Successive side-chain edits in a minibinder against the ribonuclease VapC

The target was the ribonuclease VapC from Pseudomonadota, possibly one domain of a longer protein. VapC proteins are known as the toxin halves of bacterial toxin–antitoxin pairs.

The target sequence was: MLAIDTNVIVRYLTADHPVQAPQARALIDGHEVFVGTTVLLETEWVLRSAYGYSPVQVGEALRGFAGLPRVTLEDPALAATALDWMGQGMDFADALHLAKAEGCTAFVTFDRPLARAAKRLAQVTIRQP

The site was a mostly nonpolar surface built from two helical stretches, Glu60 to Gly67 and Pro76 to Asp84, with the loop and strand between them, Leu68 to Leu73. It was rich in alanine and glycine, and its charged groups included Arg25, Glu60, Arg63 and Asp84.

The binder was a small helical protein of 63 residues, which began as: QKKREANIELAKKLEGANLISKSGADFFIEMSDESFEKALEIQEEYLKKYGTPEQYEIFKKLR

Co-folded model of the target and the binder:
């Protein structure tokens, strides 16, 4: 199983490089590949900030990637939850942090908009210190 | 409830047919039902473009 970095995923998804995009496709289609959660997070940021993808476009790209036959995510359930919450307006990093907090006593934040969204979407208790 | 159960069963069938990985099945099972429908559309387009005719026919049969 090969671990792949963010740029391999970005080349696969955007197909923006005439040499590296075919290489990324051959790698991902031809091997068992592993994607860590931090790499998935960085991929969302790159697609949004460097390629101008909307939350809908990122969601479609990452869901398509997660469904590839030989792709293994470090935490596929976490990724699915975070992508659903991103589709409802939550920042992807915040969605991952919040979803990862399942099983904790509470998720603590000073960010009032995040706290309001989290109370609506998550089951974990949301509070101030 | 009934739609959720059908989606879980479909994800397991897709894994058993090697159309998605174990990771992919866990991903599909956790997502919302609306996202699941979108994910199936994306999977179909992938199989049309990059899959074998046999993989595409198996996908269509399982739905």
């Amino acid at each position: 199983m090969l671990a792949i970095d963010t740029n391999v995923i970005v080349r696969y998804l955007t197909a923006d490089h005439p040499v590296q995009a075919p290489q990324a496709r051959a790698l991902i289609d031809g091997h068992e590949v592993f994607v860590g959660t931090t790499v998935l997070l960085e991929t969302e940021w790159v697609l949004r900030s460097a390629y101008g993808y909307s939350p809908v476009q990122v969601g479609e790209a990452l869901r398509g990637f997660a469904g590839l036959p030989r792709v293994t995510l470090e935490d596929p359930a976490l990724a699915a939850t975070a992508l659903d919450w991103m589709g409802q307006g939550m920042d992807f990093a915040d969605a991952l942090h919040l979803a990862k907090a399942e099983g904790c006593t509470a998720f603590v934040t000073f960010d009032r908009p995040l706290a309001r969204a989290a109370k609506r979407l998550a089951q974990v208790t949301i509070r101030q210190p | 409830q009934k739609k959720r159960e059908a989606n879980i069963e479909l994800a397991k069938k897709l894994e058993g047919a090697n159309l998605i990985s174990k990771s992919g099945a866990d991903f599909f099972i956790e997502m919302s039902d609306e996202s699941f429908e979108k994910a199936l559309e994306i999977q179909e387009e992938y199989l049309k473009k990059y899959g074998t005719p046999e993989q595409y026919e198996i996908f269509k049969k399982l739905r």

In the starting model, binder Phe27 sat among target Arg63, Ala66, Pro76, Ala79, Ala80 and Leu83. Binder Ser21 and Ser23 hydrogen-bonded along the target strand and the loop before it, while the third binder helix ran past Glu60, Leu68 and Arg25. Structures and changes in binding alike were judged by computation, and nothing was measured. Each variant was compared with the best design up to that point, called the parent.

1. The variant Met31 to Ile was computed to be destabilizing for binding. Residue 31 lay in the loop after the binder's second helix, where Met31 only grazed target Ala80 and Asp84. Ile31 made firmer contact with Ala80, and binder Lys38 gained a salt bridge with target Glu60. These contacts did not explain the predicted decline. The starting design remained the parent.

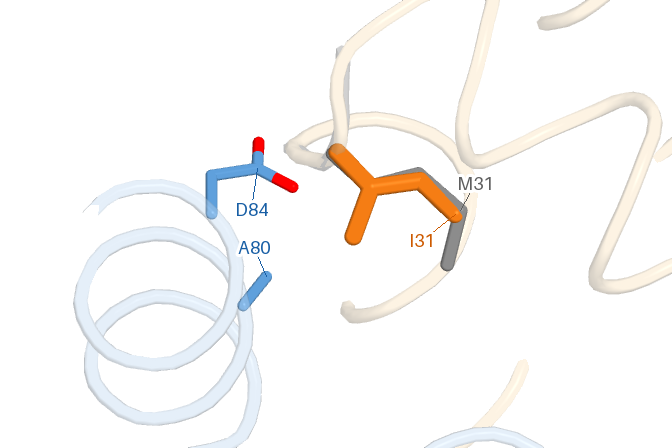
Close-up of Met31 to Ile, with the old side chain in gray, the new one in orange and target residues Ala80 and Asp84 in blue. These views use one predicted model apiece and draw its polar contacts as dashes; the text follows the consensus of the predictions, so the two can differ.

2. Carrying Met31 to Leu, the binder was expected to attach to the target about as firmly as before. Leu31 also packed against target Ala80, where Met31 had made only slight contact, and the neighboring loop residue Ile20 came to rest on target Gly67. One nonpolar side chain had replaced another, which may be why little changed. The parent was kept.

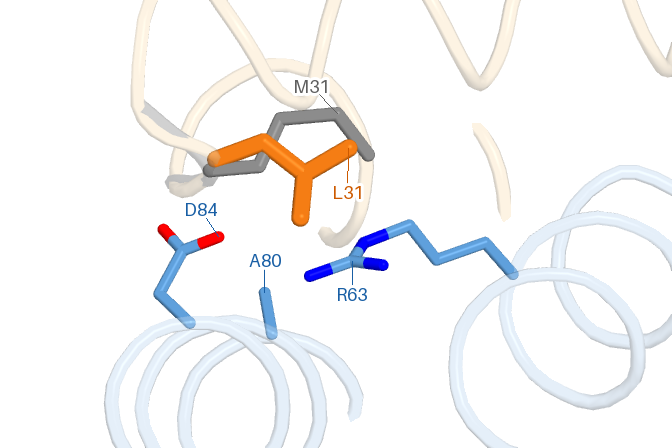
Close-up of Met31 to Leu, with target residues Arg63, Ala80 and Asp84.

3. Tyr46 to Phe was a predicted gain for binding. Residue 46 sat on the third binder helix, where Tyr46 hydrogen-bonded to target Asp29 and packed against target Leu68. Phe46 gave up the hydrogen bond, kept Leu68 and added Gly64, and binder Ile20 now touched Gly67. The likely reason was that a wholly nonpolar ring suited this nonpolar patch better than one bearing a hydroxyl. The edit was carried forward, and the Phe46 design became the parent.

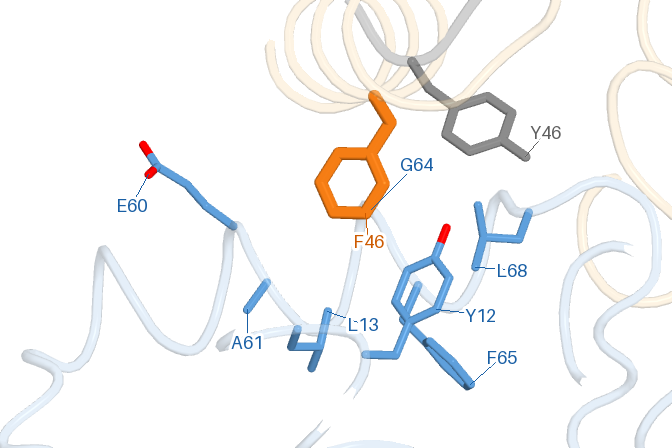
Close-up of Tyr46 to Phe, with target residues Tyr12, Leu13, Glu60, Ala61, Gly64, Phe65 and Leu68.

4. Applied to the new parent, Asp26 to Leu was predicted to be neutral for binding the target. Asp26, on the second binder helix, packed against target Pro76, and Leu26 did the same. Proline offers no charge for an aspartate to pair with, so the loss of the negative charge probably cost little there. The edit was not carried forward.

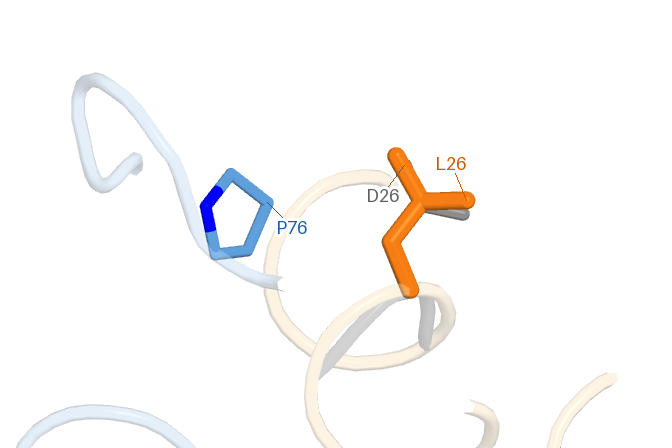
Close-up of Asp26 to Leu, with target residue Pro76.

5. With Phe27 to Tyr and Ala39 to Ser applied together, binding to the target was presumably reduced. Phe27, on the second binder helix, packed against target Arg63, Ala66, Pro76, Ala79, Ala80 and Leu83; Tyr27 kept all but Pro76 and Ala79. On the third helix, Ala39 had no steady partner, and Ser39 only brushed Arg63. The added hydroxyl at position 27 may have suited the nonpolar surroundings poorly, but this pair alone could not assign the loss. The parent was unchanged.

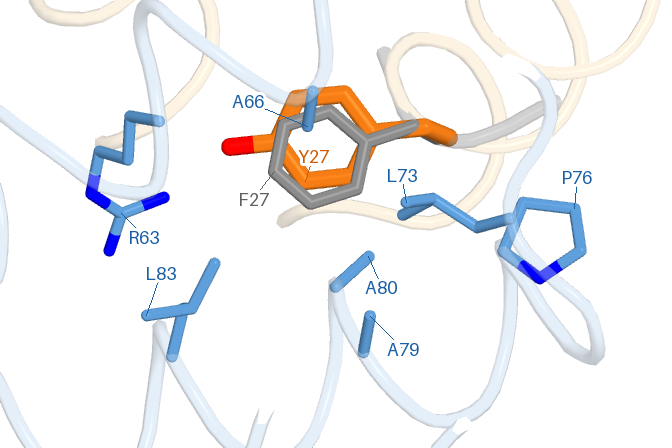
Close-up of Phe27 to Tyr, with target residues Arg63, Ala66, Leu73, Pro76, Ala79, Ala80 and Leu83.

6. The variant Phe46 to Trp was computed to be stabilizing for binding. Phe46 had packed against target Gly64 and Leu68. Trp46 held both and extended to Tyr12, Leu13 and Phe65, although binder Gln43 lost a hydrogen bond to the backbone of target Gly67. The larger aromatic side chain probably covered more of the nonpolar surface, outweighing that loss. Trp46 was carried forward into a new parent.

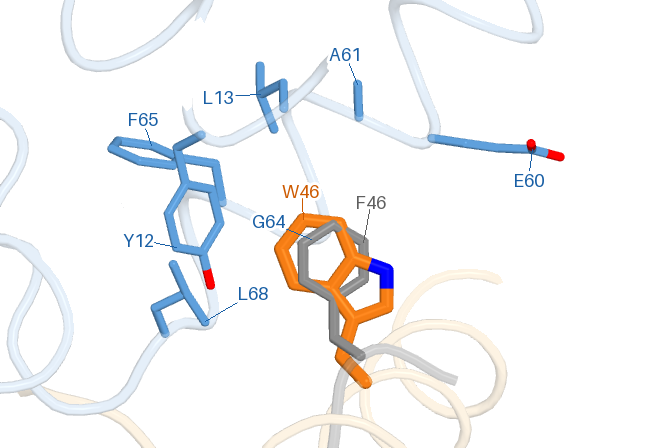
Close-up of Phe46 to Trp, with target residues Tyr12, Leu13, Glu60, Ala61, Gly64, Phe65 and Leu68.

7. Carrying Tyr50 to Phe, the binder was expected to hold the target with equal firmness. Residue 50 lay farther along the third helix, and Tyr50 packed against target Arg25. Phe50 kept that contact. The aromatic ring, present in both, was probably what mattered beside the arginine, with the hydroxyl dispensable. The parent kept Tyr50.

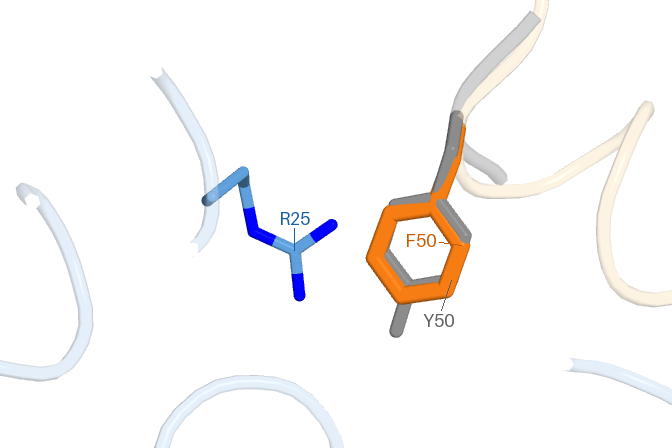
Close-up of Tyr50 to Phe, with target residue Arg25.

8. Glu30 to Asp was a large predicted loss for binding. Glu30, near the end of the second binder helix, packed against target Ala77 and Ala80. Asp30 kept Ala77, lost Ala80 and gained a hydrogen bond to target Thr81. Since the charge was the same, the shorter side chain was the likely cause, and the new hydrogen bond evidently did not compensate. The edit was dropped.

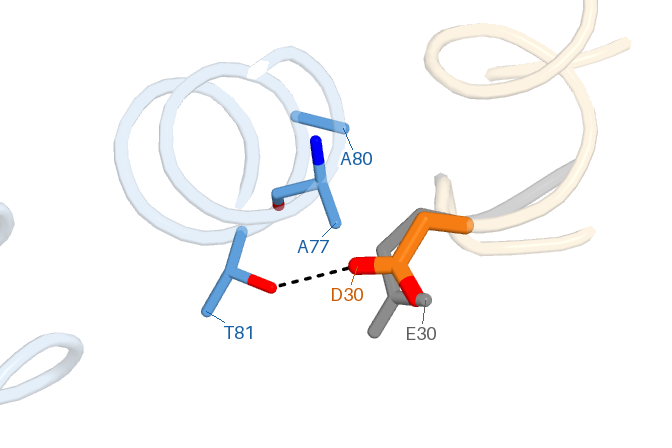
Close-up of Glu30 to Asp, with target residues Ala77, Ala80 and Thr81.

9. Applied together to this binder, Leu19 to Tyr and Tyr50 to Trp were predicted to be strongly detrimental to binding the target. In the parent, loop residue Leu19 lightly touched target Gly67, Leu68 and Pro69, and Tyr50 packed against Arg25. Neither new side chain could be placed reliably by the model, so no new contacts could be read. Both edits enlarged a side chain, but the loss could not be divided between them. The parent stood.

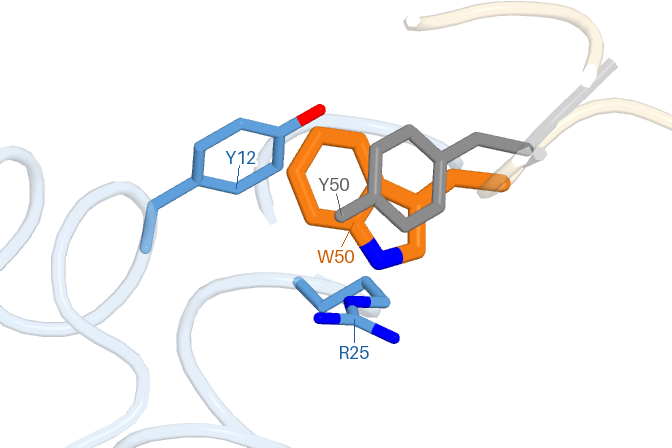
Close-up of Tyr50 to Trp, with target residues Tyr12 and Arg25.

10. With Leu19 to Ala applied, binding to the target was presumably much reduced. Ala19 kept only a slight touch on target Pro69. Nearby, binder Ile20 lost Gly67, and Ser21 lost its backbone-to-backbone hydrogen bond with Pro69. Elsewhere, Lys38 gained a salt bridge with Glu60, and Gln43 gained packing and a hydrogen bond at Gly67. The smaller nonpolar side chain probably supported this loop less well, and the gains did not make up for it. Leu19 was retained.

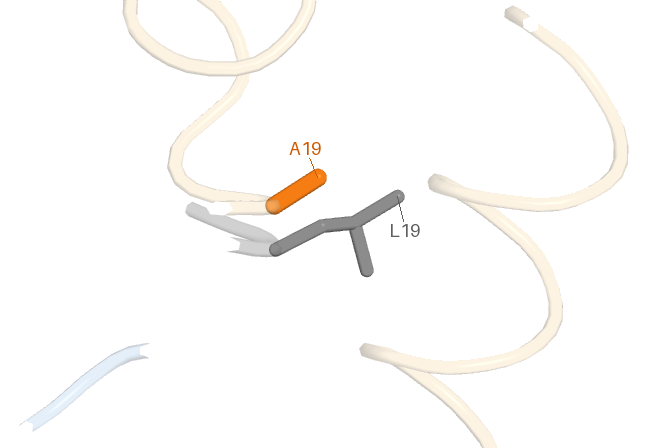
Close-up of Leu19 to Ala, where no target residue lay close enough to be drawn.

11. The variant Phe27 to Trp was computed to be strongly destabilizing for binding. Phe27 still had its six target neighbors, from Arg63 and Ala66 to Pro76, Ala79, Ala80 and Leu83. For Trp27 the model offered no dependable position. The bulkier ring system was probably too large for a space that phenylalanine already filled. The parent was kept.

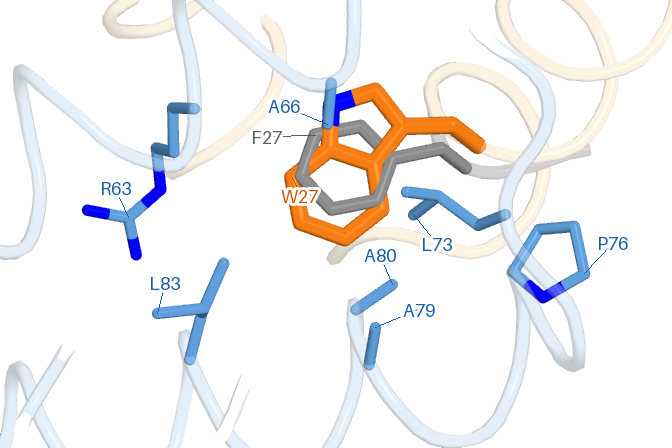
Close-up of Phe27 to Trp, with target residues Arg63, Ala66, Leu73, Pro76, Ala79, Ala80 and Leu83.

12. Carrying Ser23 to Asn, the binder was expected to attach to the target far less firmly. Ser23, at the start of the second binder helix, packed against target Thr72, and its side chain hydrogen-bonded to the backbone of Leu73. The placement of Asn23 was too uncertain to show whether either contact survived. Asparagine is also polar, so its greater size was the more likely difficulty. Ser23 stayed in the parent.

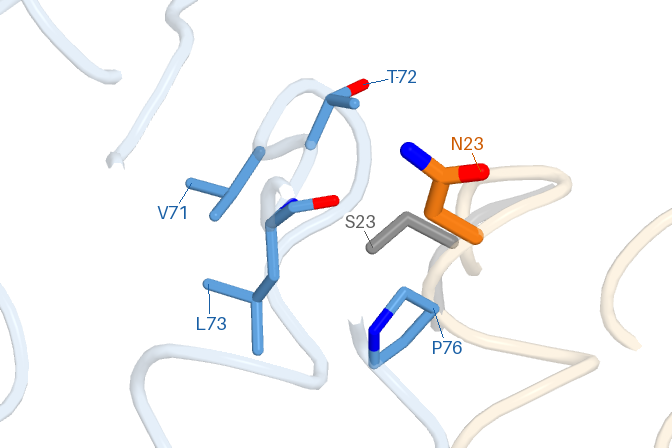
Close-up of Ser23 to Asn, the variant laid onto the earlier design's pose, with target residues Val71, Thr72, Leu73 and Pro76.

13. Asn18 to Ile was a large predicted loss for binding. Asn18 sat in the binder loop leading to Ser21 and made only slight contact with target Pro69. Ile18 had no trustworthy modelled position. A polar side chain had been exchanged for a nonpolar one, but so slight an original contact did not explain so large a decline. The parent was unchanged.

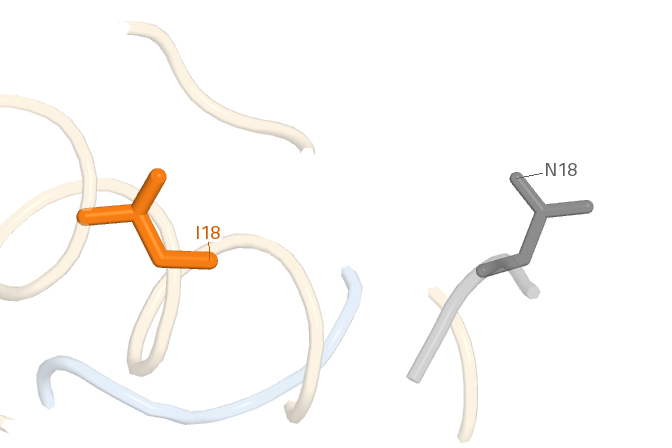
Close-up of Asn18 to Ile, the variant laid onto the earlier design's pose, where no target residue lay close enough to be drawn.

14. Applied to this binder, Phe27 to Met was predicted to be strongly detrimental to binding the target. Met27 kept target Ala66, Pro76 and Ala80 but lost Arg63, Ala79 and Leu83. Binder Ser21 exchanged its backbone hydrogen bond with Pro69 for packing, while Ser23 packed against Leu73 and hydrogen-bonded to the backbone of Val71. Methionine is nonpolar but not aromatic, which suggested that nonpolar character alone was not enough here. Phe27 remained.

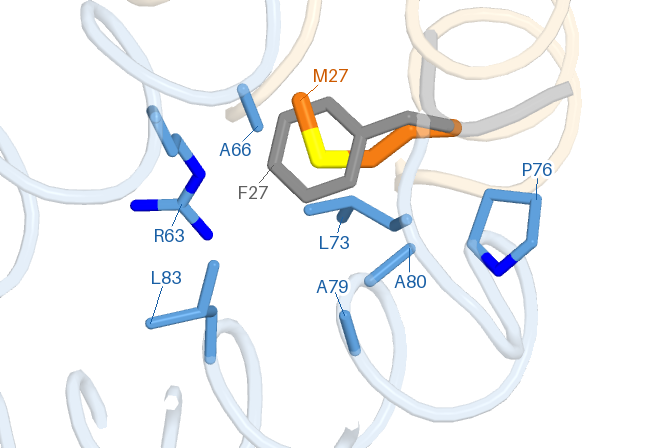
Close-up of Phe27 to Met, with target residues Arg63, Ala66, Leu73, Pro76, Ala79, Ala80 and Leu83.

15. With Ala39 to Ser and Gln43 to Lys applied together, binding to the target was presumably enhanced. Both residues lay on the third binder helix. Ala39 had no steady target partner, and Ser39 grazed Arg63. Gln43 had only skimmed target Gly67, whereas the side chain of Lys43 hydrogen-bonded to the backbone of that glycine. This new polar contact was a plausible source of the gain, though the two edits were not separated. Both were carried forward into a new parent.

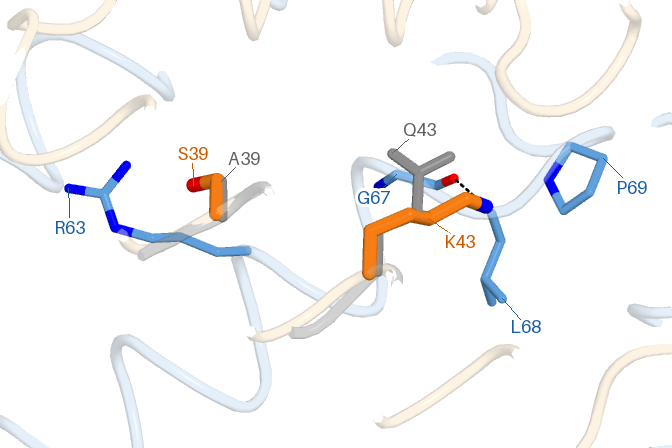
Close-up of Gln43 to Lys and Ala39 to Ser, with target residues Arg63, Gly67, Leu68 and Pro69.

16. The variant Phe27 to Tyr, now alone and in a parent that already held Ser39, was computed to be destabilizing for binding. Tyr27 gained a hydrogen bond to target Arg63 and kept every packing partner of Phe27 except Ala79. The hydroxyl was probably unwelcome in these largely nonpolar surroundings, even with a partner for it. The result suggested that Tyr27 also accounted for the decline when it was paired with Ser39. The parent kept Phe27.

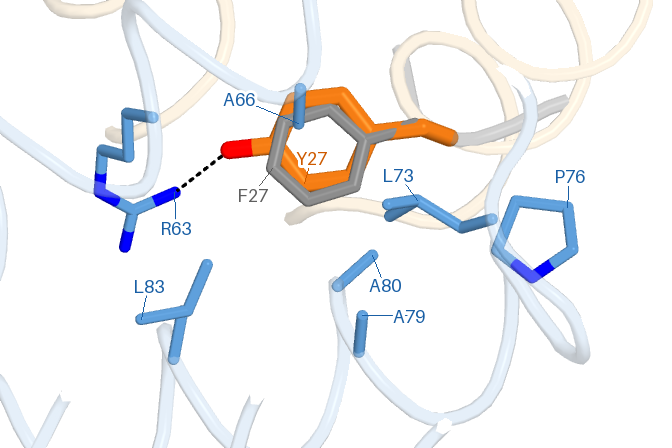
Close-up of Phe27 to Tyr, with target residues Arg63, Ala66, Leu73, Pro76, Ala79, Ala80 and Leu83.

17. Carrying Ser39 to Ile and Tyr50 to Phe together, the binder was expected to attach to the target less firmly. Ile39 packed against target Arg63, which Ser39 had only grazed; Phe50 kept Arg25, and binder Met31 gained Ala80. Tyr50 to Phe had been neutral in an earlier parent, so suspicion fell on Ile39, a nonpolar side chain set against a charged one. The pair did not prove it. Neither edit was carried forward.

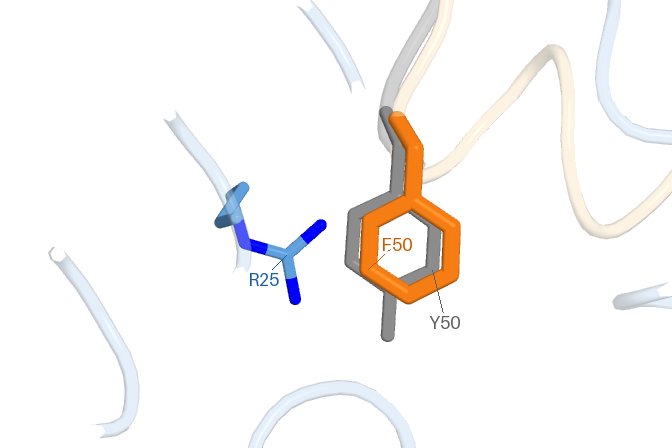
Close-up of Tyr50 to Phe, with target residue Arg25.

The best design overall was therefore the parent of that last comparison, with Ser39, Lys43 and Trp46 in place of Ala39, Gln43 and Tyr46. It was predicted to bind far more firmly than the starting design, and its modelled interface was confident.

The final sequence was: QKKREANIELAKKLEGANLISKSGADFFIEMSDESFEKSLEIKEEWLKKYGTPEQYEIFKKLR

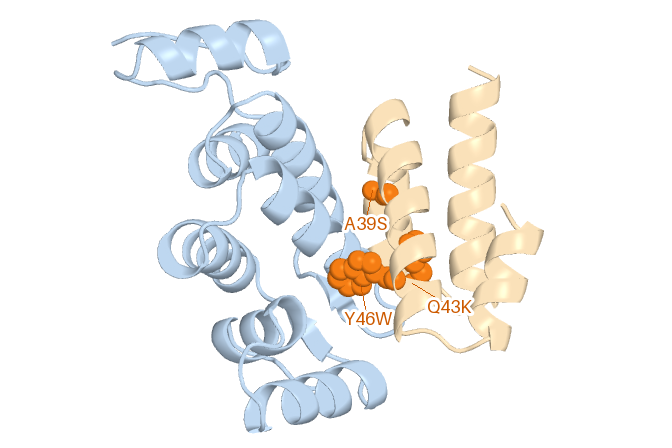
The whole final complex, with the target in pale blue, the binder in pale orange and the side chains that differ from the start shown as orange spheres.

Taken together, the predictions favored a binder that met this target with a large aromatic side chain at each of two nonpolar patches. At position 46, tryptophan was preferred to phenylalanine, and phenylalanine to tyrosine, against Tyr12, Leu13, Gly64, Phe65 and Leu68 of the target. At position 27, phenylalanine was the best of those tried: tyrosine was worse, and tryptophan and methionine far worse. That pocket appeared to want an aromatic ring of just that size, without a hydroxyl.

Around these patches, the predictions favored keeping glutamate at position 30, where shortening to aspartate was costly, and the small polar serine at position 23, beside Thr72 and Leu73. In the binder loop facing Pro69, Leu19 was best not trimmed to alanine, and Asn18 was best not replaced by isoleucine, although the contacts did not show why the latter mattered. Lysine at position 43 was a promising partner for the backbone of Gly67, but it was tested only alongside Ser39. Isoleucine at position 39 was doubtful, having been tried only with Phe50.

Other positions were more tolerant. Position 50 accepted tyrosine or phenylalanine beside Arg25, and position 26 accepted aspartate or leucine against Pro76. Position 31 accepted methionine or leucine but not isoleucine. Ser21, Ser32, Ser35 and Ile42 were never varied; their modelled contacts with Pro69 and Val71, Asp84, Arg63 and Glu60 gave reason to keep them, but no test of their worth. A further caution was that added contacts were no guarantee: several variants gained a hydrogen bond or a salt bridge and were still predicted to bind less well.